Target, NrdH-redoxin: MTRVVLYGRAGCHLCDEAREVVRTVCDETGADWSEVDIDTAQHPGRDLVGELGELVPVVEVDGVQQGYWRIDANRLRRTLTPAGPRPLA

Starting antibody Fv: VH: QVQLQESGAGLVKPSETLSLTCGVAGGYDGQSSWSWIRQPPGKGLEWIGEINYDGRVPYNPSLKSRVTISVDTSKSQFSLKLSSVTAADTAVYYCARRLGDGGSDDDFYYWGQGTLVTVSS VL: DIQMTQSPSILSASVGDRVTITCRASQSFIGQLAWYQQKPGKAPTLVIYDDSTDTSGVPSRFSGTESGTEFTLTISSLQPDDFATYYCQQLQRPPHTFGQGTKLEIK

This is the structural model for those sequences.
Amino acid sequence: MTRVVLYGRAGCHLCDEAREVVRTVCDETGADWSEVDIDTAQHPGRDLVGELGELVPVVEVDGVQQGYWRIDANRLRRTLTPAGPRPLA
Amino acid sequence: QVQLQESGAGLVKPSETLSLTCGVAGGYDGQSSWSWIRQPPGKGLEWIGEINYDGRVPYNPSLKSRVTISVDTSKSQFSLKLSSVTAADTAVYYCARRLGDGGSDDDFYYWGQGTLVTVSS
Amino acid sequence: DIQMTQSPSILSASVGDRVTITCRASQSFIGQLAWYQQKPGKAPTLVIYDDSTDTSGVPSRFSGTESGTEFTLTISSLQPDDFATYYCQQLQRPPHTFGQGTKLEIK
């Protein structure tokens, strides 16, 4: 299940920075992630360029927007880490 | 430390264009985003728009048809133009810097002092 | 767009009181909410960012909470300097909307 979606576009320096944050945090937490290029993705009935073009990179976690332009690693990690009892080991 | 200073005409006639500039003392920071906010006298705050170093500008949908925000990095300035003004556009106009990157613990506004713009015949 | 509904609009209180101001968002988000204090004729100044964790120069009597769509600012023991208007702002995504404000007045 893909929990984290990074919306970006080619030639976007902020998107490159966000991708590194997403990759690192998802590797640490075990979350699956994917990247959507807003210029090339086929989404019938949805205008990704119109919706997100000024905001990329945009990160969503479980369909909820987590951030745009610059993505904070600590905040993303907090979102992906379950709020529950710590393991006893 | 970054300091912000608004400047521009304090009186604008109806139907004309309101034009303000925000000078960024200490230099334009490619790590920040820069915003305009307004406050009509005795009323609340209304976000106008923001700009990043790439020149991308999300605007408040309620103002999008009349507003332009731009940046001149060589002059460490960013600007607001609001066209076709009416008395409803009378407000204190603030420029602001988002202190950190988006989503960080420091991602909040550092405000300029504000400048009153009155729209009157 | 995320709309912020702030309550109460006016809050009367005395020095030493504990007060709570609430902002309710039209959709849930985690963190990226700021509280500002504004005195007449002055620009807003930060009170708290990210609901509870801003310790940089902010008096410890200010605290924030979040739960789903509800965000609160609490002043645990009101001081004379705290009488002002307070605004919340969401910075989750543009437009970075504000609550309509709470005027905190001396009783």

The site centres on the target's Tyr68 and Trp69. VH Glu50, VH Arg98 and VL His96 hydrogen-bond to Tyr68, while CDR-H1 and CDR-H2 gather around Trp69. The heavy chain also reaches Leu14, Glu54 to Val56 and Arg70, and the light chain meets Gln65 and Arg75.

Binder residues are marked VH or VL, unmarked residues belong to the target, and numbering is sequential along each chain. All structures and binding outcomes here are computed, not measured, and may be mistaken. Each round edits the baseline, the best design so far.

## Round 1: VH Ser104 to Lys

This variant shows no change in predicted affinity. The CDR-H3 serine only grazes Asp72 and Arg75, and the lysine finds no steady partner despite the nearby acid. The starting design remains the baseline.

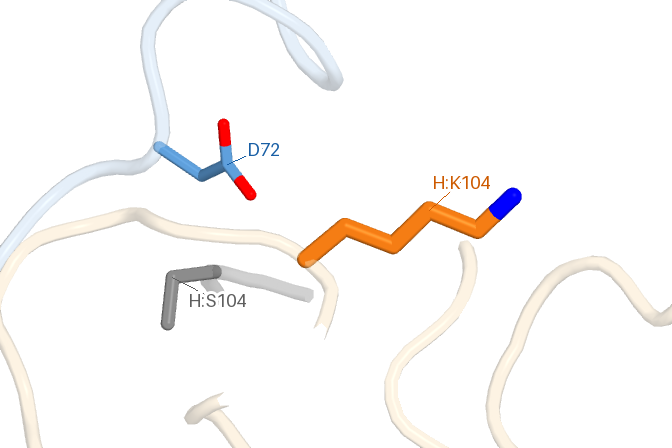
VH Ser104 to Lys near Asp72, with the old side chain gray, the new one orange and target residues blue. These views use one predicted model apiece and draw its polar contacts as dashes; some don't hold up in repeat predictions, and the text doesn't count them.

## Round 2: VL Leu91 to Asp

Modelled binding moves neither up nor down. The CDR-L3 leucine brushes Tyr68 and the aspartate makes no lasting contact, so there seems to be little to lose. The edit is dropped.

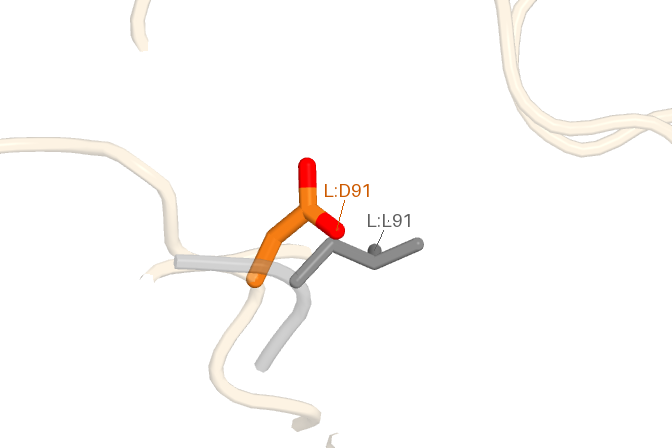
VL Leu91 to Asp, with no target residue close enough to draw.

## Round 3: VH Asp54 to Glu

Next to the baseline, this variant is predicted to bind better. The CDR-H2 aspartate has no steady contact, whereas glutamate rests against Leu14, and VH Arg98 gains packing against Tyr68. The charge is unchanged, so the reach of an extra methylene is the likely benefit. The edit is kept.

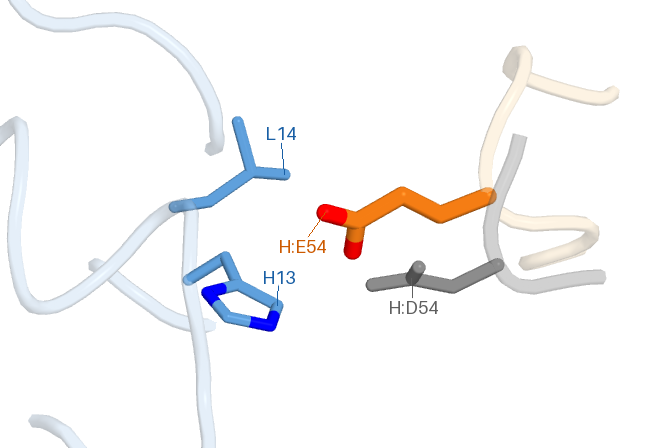
VH Asp54 to Glu beside His13 and Leu14.

## Round 4: VH Asn52 to Trp and VH Gly102 to Tyr

The variant looks like a worse binder than the baseline in the model. The tryptophan keeps the asparagine's contact with Trp69, and both new rings meet Tyr68, which the glycine only skims. However, CDR-H2 loses contacts along the target's Glu54 to Val56. Added bulk may displace that loop, though neither edit can be blamed alone. Both are dropped.

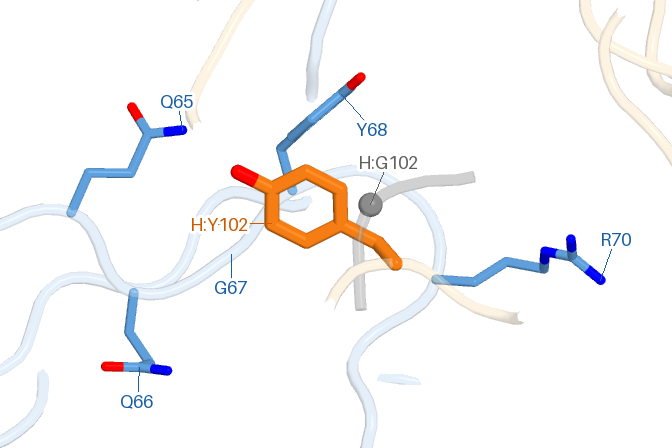
VH Gly102 to Tyr near Gln65, Gln66, Gly67, Tyr68 and Arg70.

## Round 5: VH Asn52 to Val and VH Asp105 to Phe

Between the baseline and this variant, neither is the better predicted binder. Valine still touches Trp69, and phenylalanine trades the aspartate's faint contacts with Asp72 and Arg78 for packing against Trp69 and Arg70. Losses elsewhere, including the hydrogen bond from VH Tyr53 to Arg70, may offset this. Neither edit is kept.

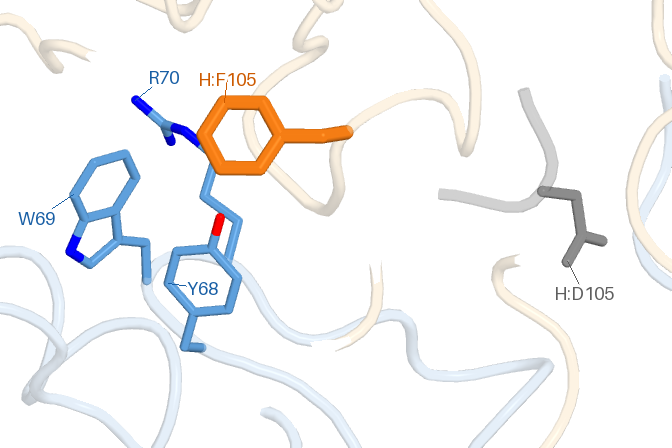
VH Asp105 to Phe near Tyr68, Trp69 and Arg70, with the old binder laid onto the new pose.

## Round 6: VH Tyr53 to Asp

Computed affinity is essentially unchanged. The tyrosine's hydrogen bond to Arg70 disappears and aspartate puts nothing in its place, suggesting that this bond contributes little. The baseline stands.

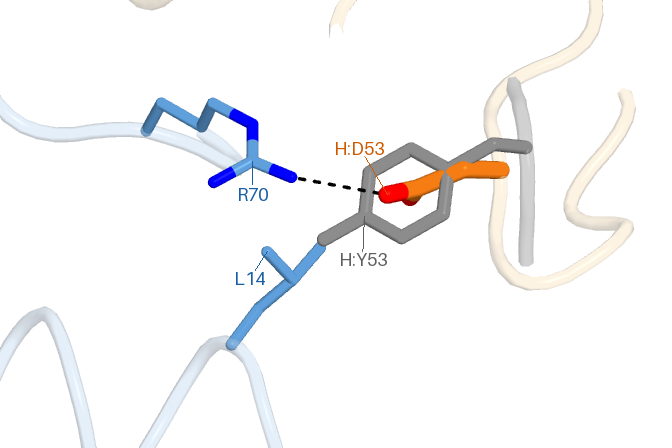
VH Tyr53 to Asp near Leu14 and Arg70.

## Round 7: VH Gln31 to Ile

Per the model, binding stays level. This CDR-H1 position goes from glancing off Arg70 to packing against it, but VL Arg93 loses a hydrogen bond to Gln65 and VH Arg98 its packing with Tyr68. The changes may cancel, and the edit is dropped.

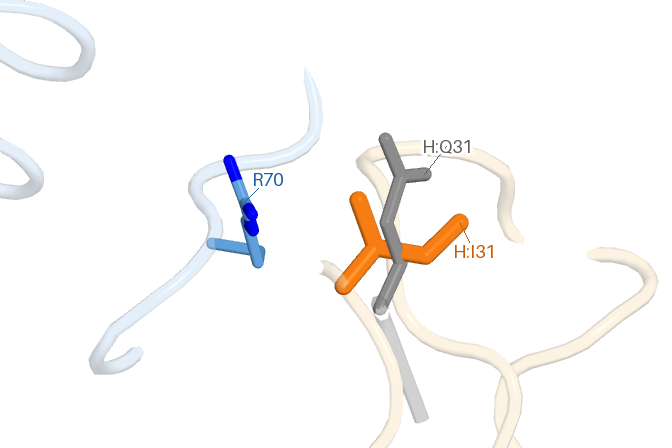
VH Gln31 to Ile beside Arg70.

## Round 8: VL His96 to Met

Compared with the baseline, this variant is expected to bind worse. Methionine lies against Tyr68 but does not reproduce the histidine's hydrogen bond. The tyrosine appears to need a polar partner here more than a greasy neighbour, so histidine stays.

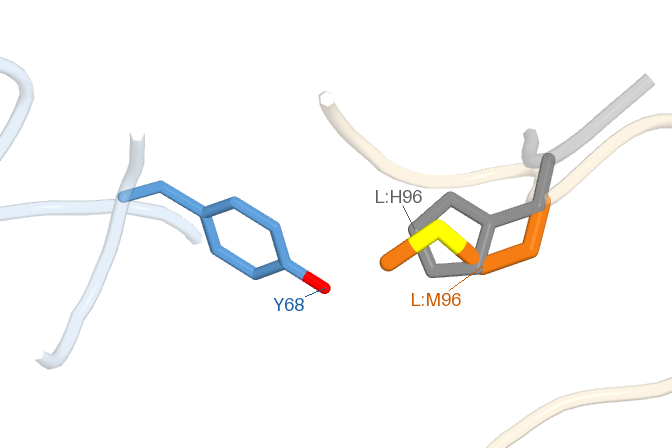
VL His96 to Met beside Tyr68.

## Round 9: VH Pro58 to Val

The modelled variant looks neither better nor worse than the baseline. Proline touches Leu55 and Trp69, and valine keeps only Trp69. Its neighbours loosen from the target's Glu54 and Val56, while new contacts with His13, Arg70 and Asp72 perhaps compensate. Proline stays.

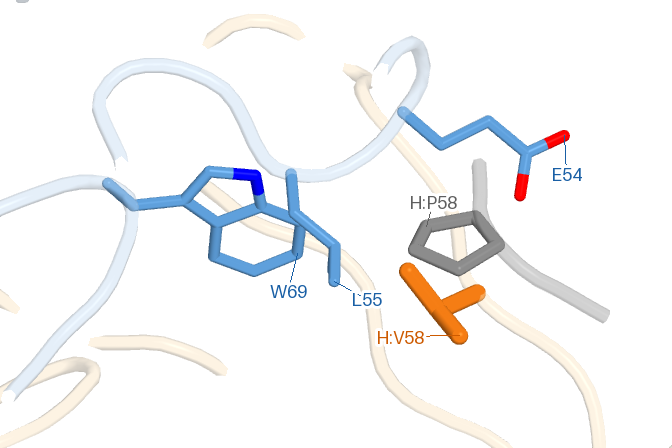
VH Pro58 to Val near the target's Glu54, Leu55 and Trp69.

## Round 10: VH Ser33 to Phe

Of the two designs, the better predicted binder is the variant, by a wide margin. The small CDR-H1 serine hardly reaches Trp69, whereas phenylalanine presses against both Trp69 and Arg70. An aromatic ring suits the flat faces of tryptophan and arginine, and probably fills space the serine leaves empty.

VH Asn52 also gains contact with Leu14, and VH Glu54 with Cys12, although VH Tyr53 and VH Arg56 give up hydrogen bonds. The edit joins the baseline.

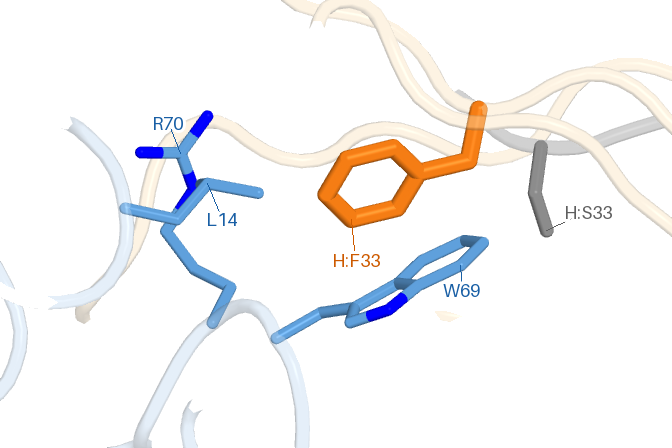
VH Ser33 to Phe among Leu14, Trp69 and Arg70.

## Round 11: VH Gly102 to Ser and VL Gly31 to Gln

The pair brings a gain in predicted affinity. The serine, like the glycine before it, only grazes Arg70. In CDR-L1, where glycine has no steady contact, glutamine hydrogen-bonds to Gln66 and Thr79 and lies against Arg75. Nearby, VL Asp50 gains a salt bridge with Arg78 and VL Phe29 meets Val64.

A long amide that can donate and accept hydrogen bonds fits this polar patch, but neither edit is tested alone, so the credit stays with the pair. Both are kept.

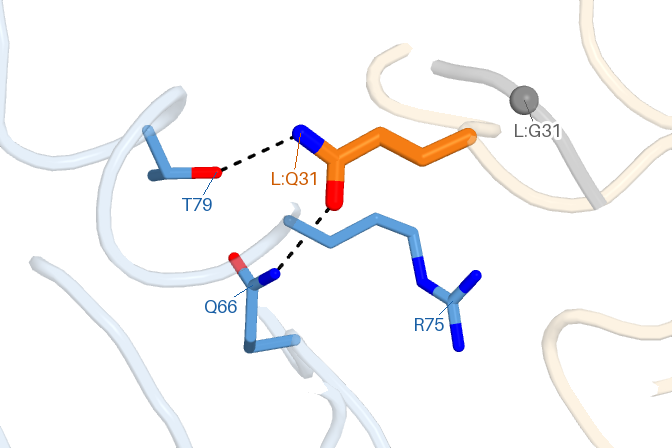
VL Gly31 to Gln with Gln66, Arg75 and Thr79.

## Round 12: VH Tyr53 to His

Computed binding holds steady relative to the baseline. Either ring rests against Leu14 and no other contact changes, so the two seem interchangeable here. Tyrosine stays.

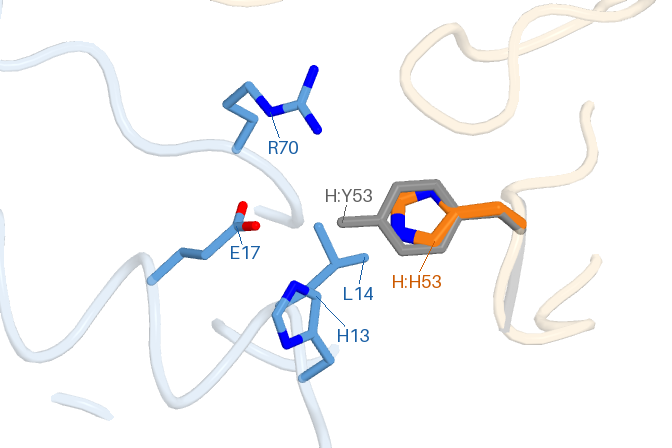
VH Tyr53 to His near His13, Leu14, Glu17 and Arg70.

## Round 13: VH Pro58 to Leu

Next to the baseline, this variant is predicted to bind worse. Leucine retains proline's contacts with the target's Glu54, Leu55 and Trp69 and adds Tyr68. Meanwhile, VH Glu50 stops packing against Tyr68 and VH Glu54 leaves Cys12. The larger side chain may win its contact at its neighbours' expense, and it is dropped.

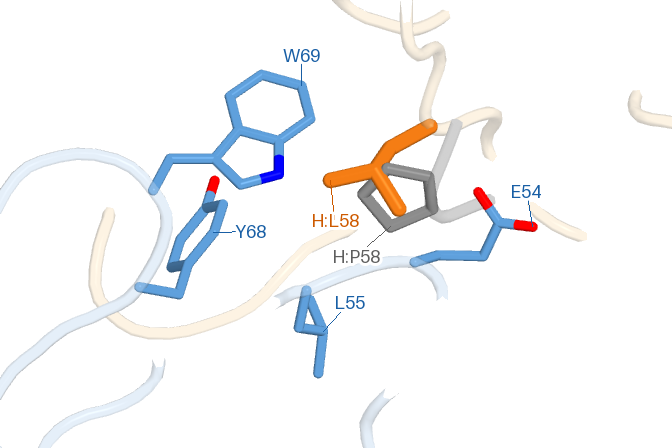
VH Pro58 to Leu among the target's Glu54, Leu55, Tyr68 and Trp69.

## Round 14: VH Asn52 to Leu

In the model, this looks like a far worse binder than the baseline. Asparagine touches both Leu14 and Trp69, but leucine holds only Trp69. The binder shifts, and packing is lost between VH Phe33 and Leu14, VH Glu50 and Tyr68, and VH Glu54 and Cys12. The compact, polar amide may help seat these residues, and it stays.

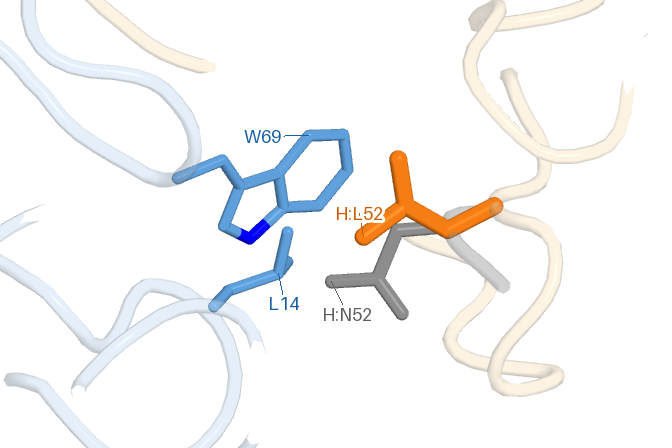
VH Asn52 to Leu near Leu14 and Trp69.

## Round 15: VH Pro58 to Tyr

Of the two, the baseline is by far the better predicted binder. Tyrosine touches the same residues as proline, and VH Lys64 even gains a salt bridge with the target's Glu54. Yet VH Phe33 loses Leu14 and VH Glu54 loses Cys12. With valine tolerated on an earlier baseline and leucine costly, size is the likely problem. The edit is dropped.

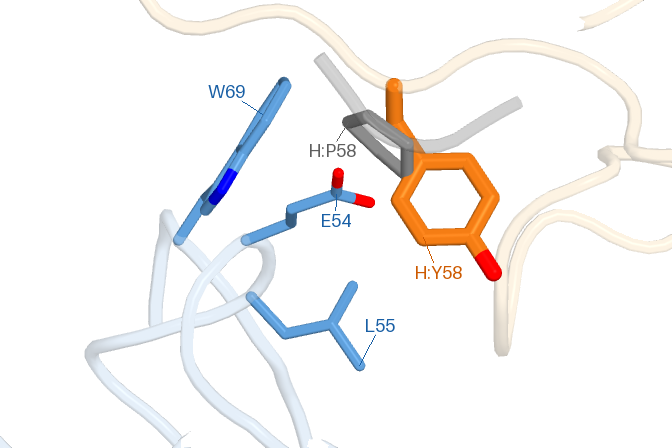
VH Pro58 to Tyr near the target's Glu54, Leu55 and Trp69.

## Round 16: VH Arg98 to Ile

The result is a loss in predicted affinity. The CDR-H3 arginine hydrogen-bonds to Tyr68, while the shorter, nonpolar isoleucine makes no steady contact. As with VL His96, removing a polar partner of Tyr68 seems to be the cost. Arginine stays.

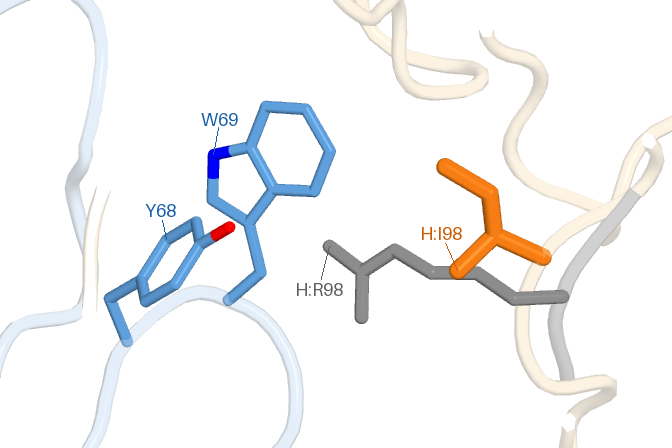
VH Arg98 to Ile near Tyr68 and Trp69.

## Round 17: VH Ser102 to Gln and VL Pro94 to Phe

Modelled binding moves downward. Like the serine, glutamine only skims Arg70, now along with Ile71 and Asp72. Phenylalanine adds Trp69 to proline's contacts with Leu55 and Tyr68, but the binder shifts and VH Glu50 loses both its hydrogen bond and its packing with Tyr68. Crowding is plausible, though the edits cannot be separated. Both are dropped.

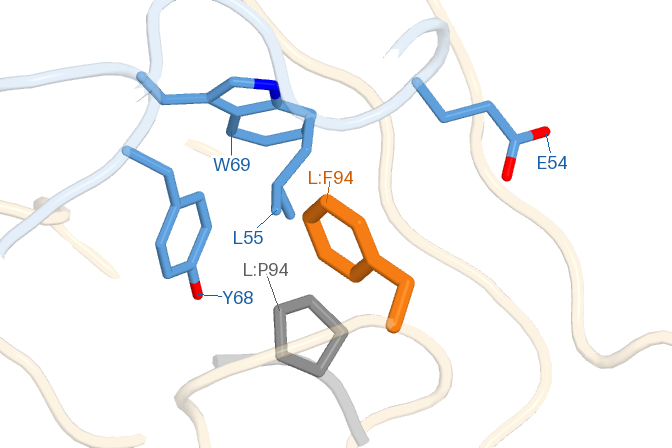
VL Pro94 to Phe among the target's Glu54, Leu55, Tyr68 and Trp69.

## Round 18: VH Asn52 to Ile

Against the baseline, this variant is expected to bind far worse. Like leucine, isoleucine keeps Trp69, loses Leu14 and shifts the binder, undoing the same neighbouring contacts. New CDR-H3 contacts with Asp72 and the Tyr68 backbone apparently cannot make up for that. Asparagine stays.

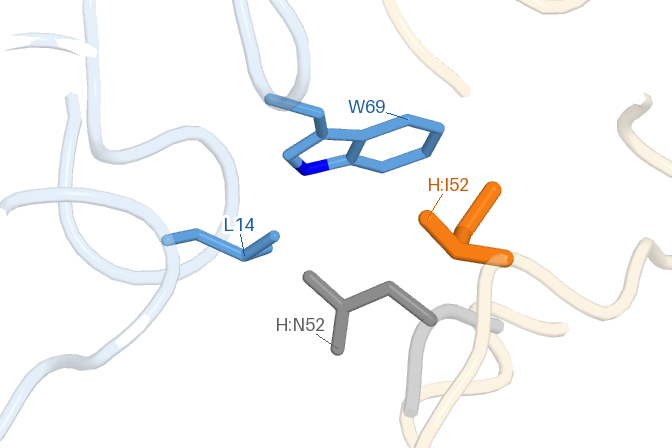
VH Asn52 to Ile near Leu14 and Trp69.

## What the predictions favor

The best design carries VH Ser33 to Phe, VH Asp54 to Glu, VH Gly102 to Ser and VL Gly31 to Gln, and is predicted to bind far better than the start.

Its sequence: VH: QVQLQESGAGLVKPSETLSLTCGVAGGYDGQSFWSWIRQPPGKGLEWIGEINYEGRVPYNPSLKSRVTISVDTSKSQFSLKLSSVTAADTAVYYCARRLGDSGSDDDFYYWGQGTLVTVSS VL: DIQMTQSPSILSASVGDRVTITCRASQSFIQQLAWYQQKPGKAPTLVIYDDSTDTSGVPSRFSGTESGTEFTLTISSLQPDDFATYYCQQLQRPPHTFGQGTKLEIK

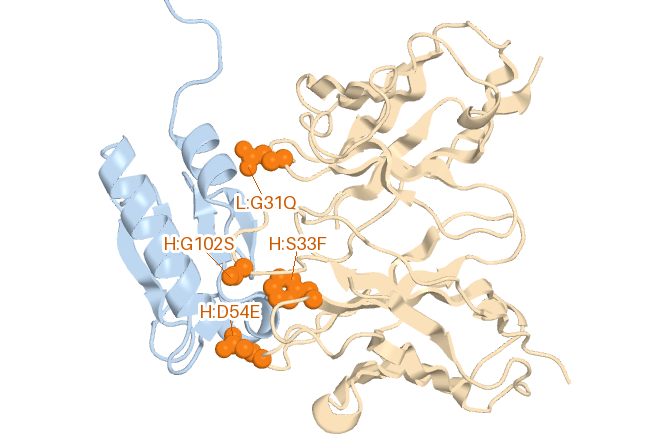
The final complex, with the target pale blue, the binder pale orange and side chains that differ from the start as orange spheres.

At the centre of the site, the predictions favor hydrogen-bonding partners for Tyr68, supplied by VH Glu50, VH Arg98 and VL His96, and an aromatic ring at VH 33 against Trp69 and Arg70. On one flank, they favor glutamate at VH 54, long enough to reach Cys12 and hydrogen-bond to the backbone of His13 and Leu14. On the other, they favor glutamine at VL 31 facing Gln66, Arg75 and Thr79, at least when paired with serine at VH 102.

They also favor keeping asparagine at VH 52, a small residue at VH 58 and, less certainly, proline at VL 94. The edits to avoid are leucine or isoleucine at VH 52, where the smaller valine is tolerated in an earlier paired edit, bulk at VH 58, and nonpolar replacements for the partners of Tyr68. Extra contact around Tyr68 and Trp69 is not expected to help when it unseats the surrounding interface.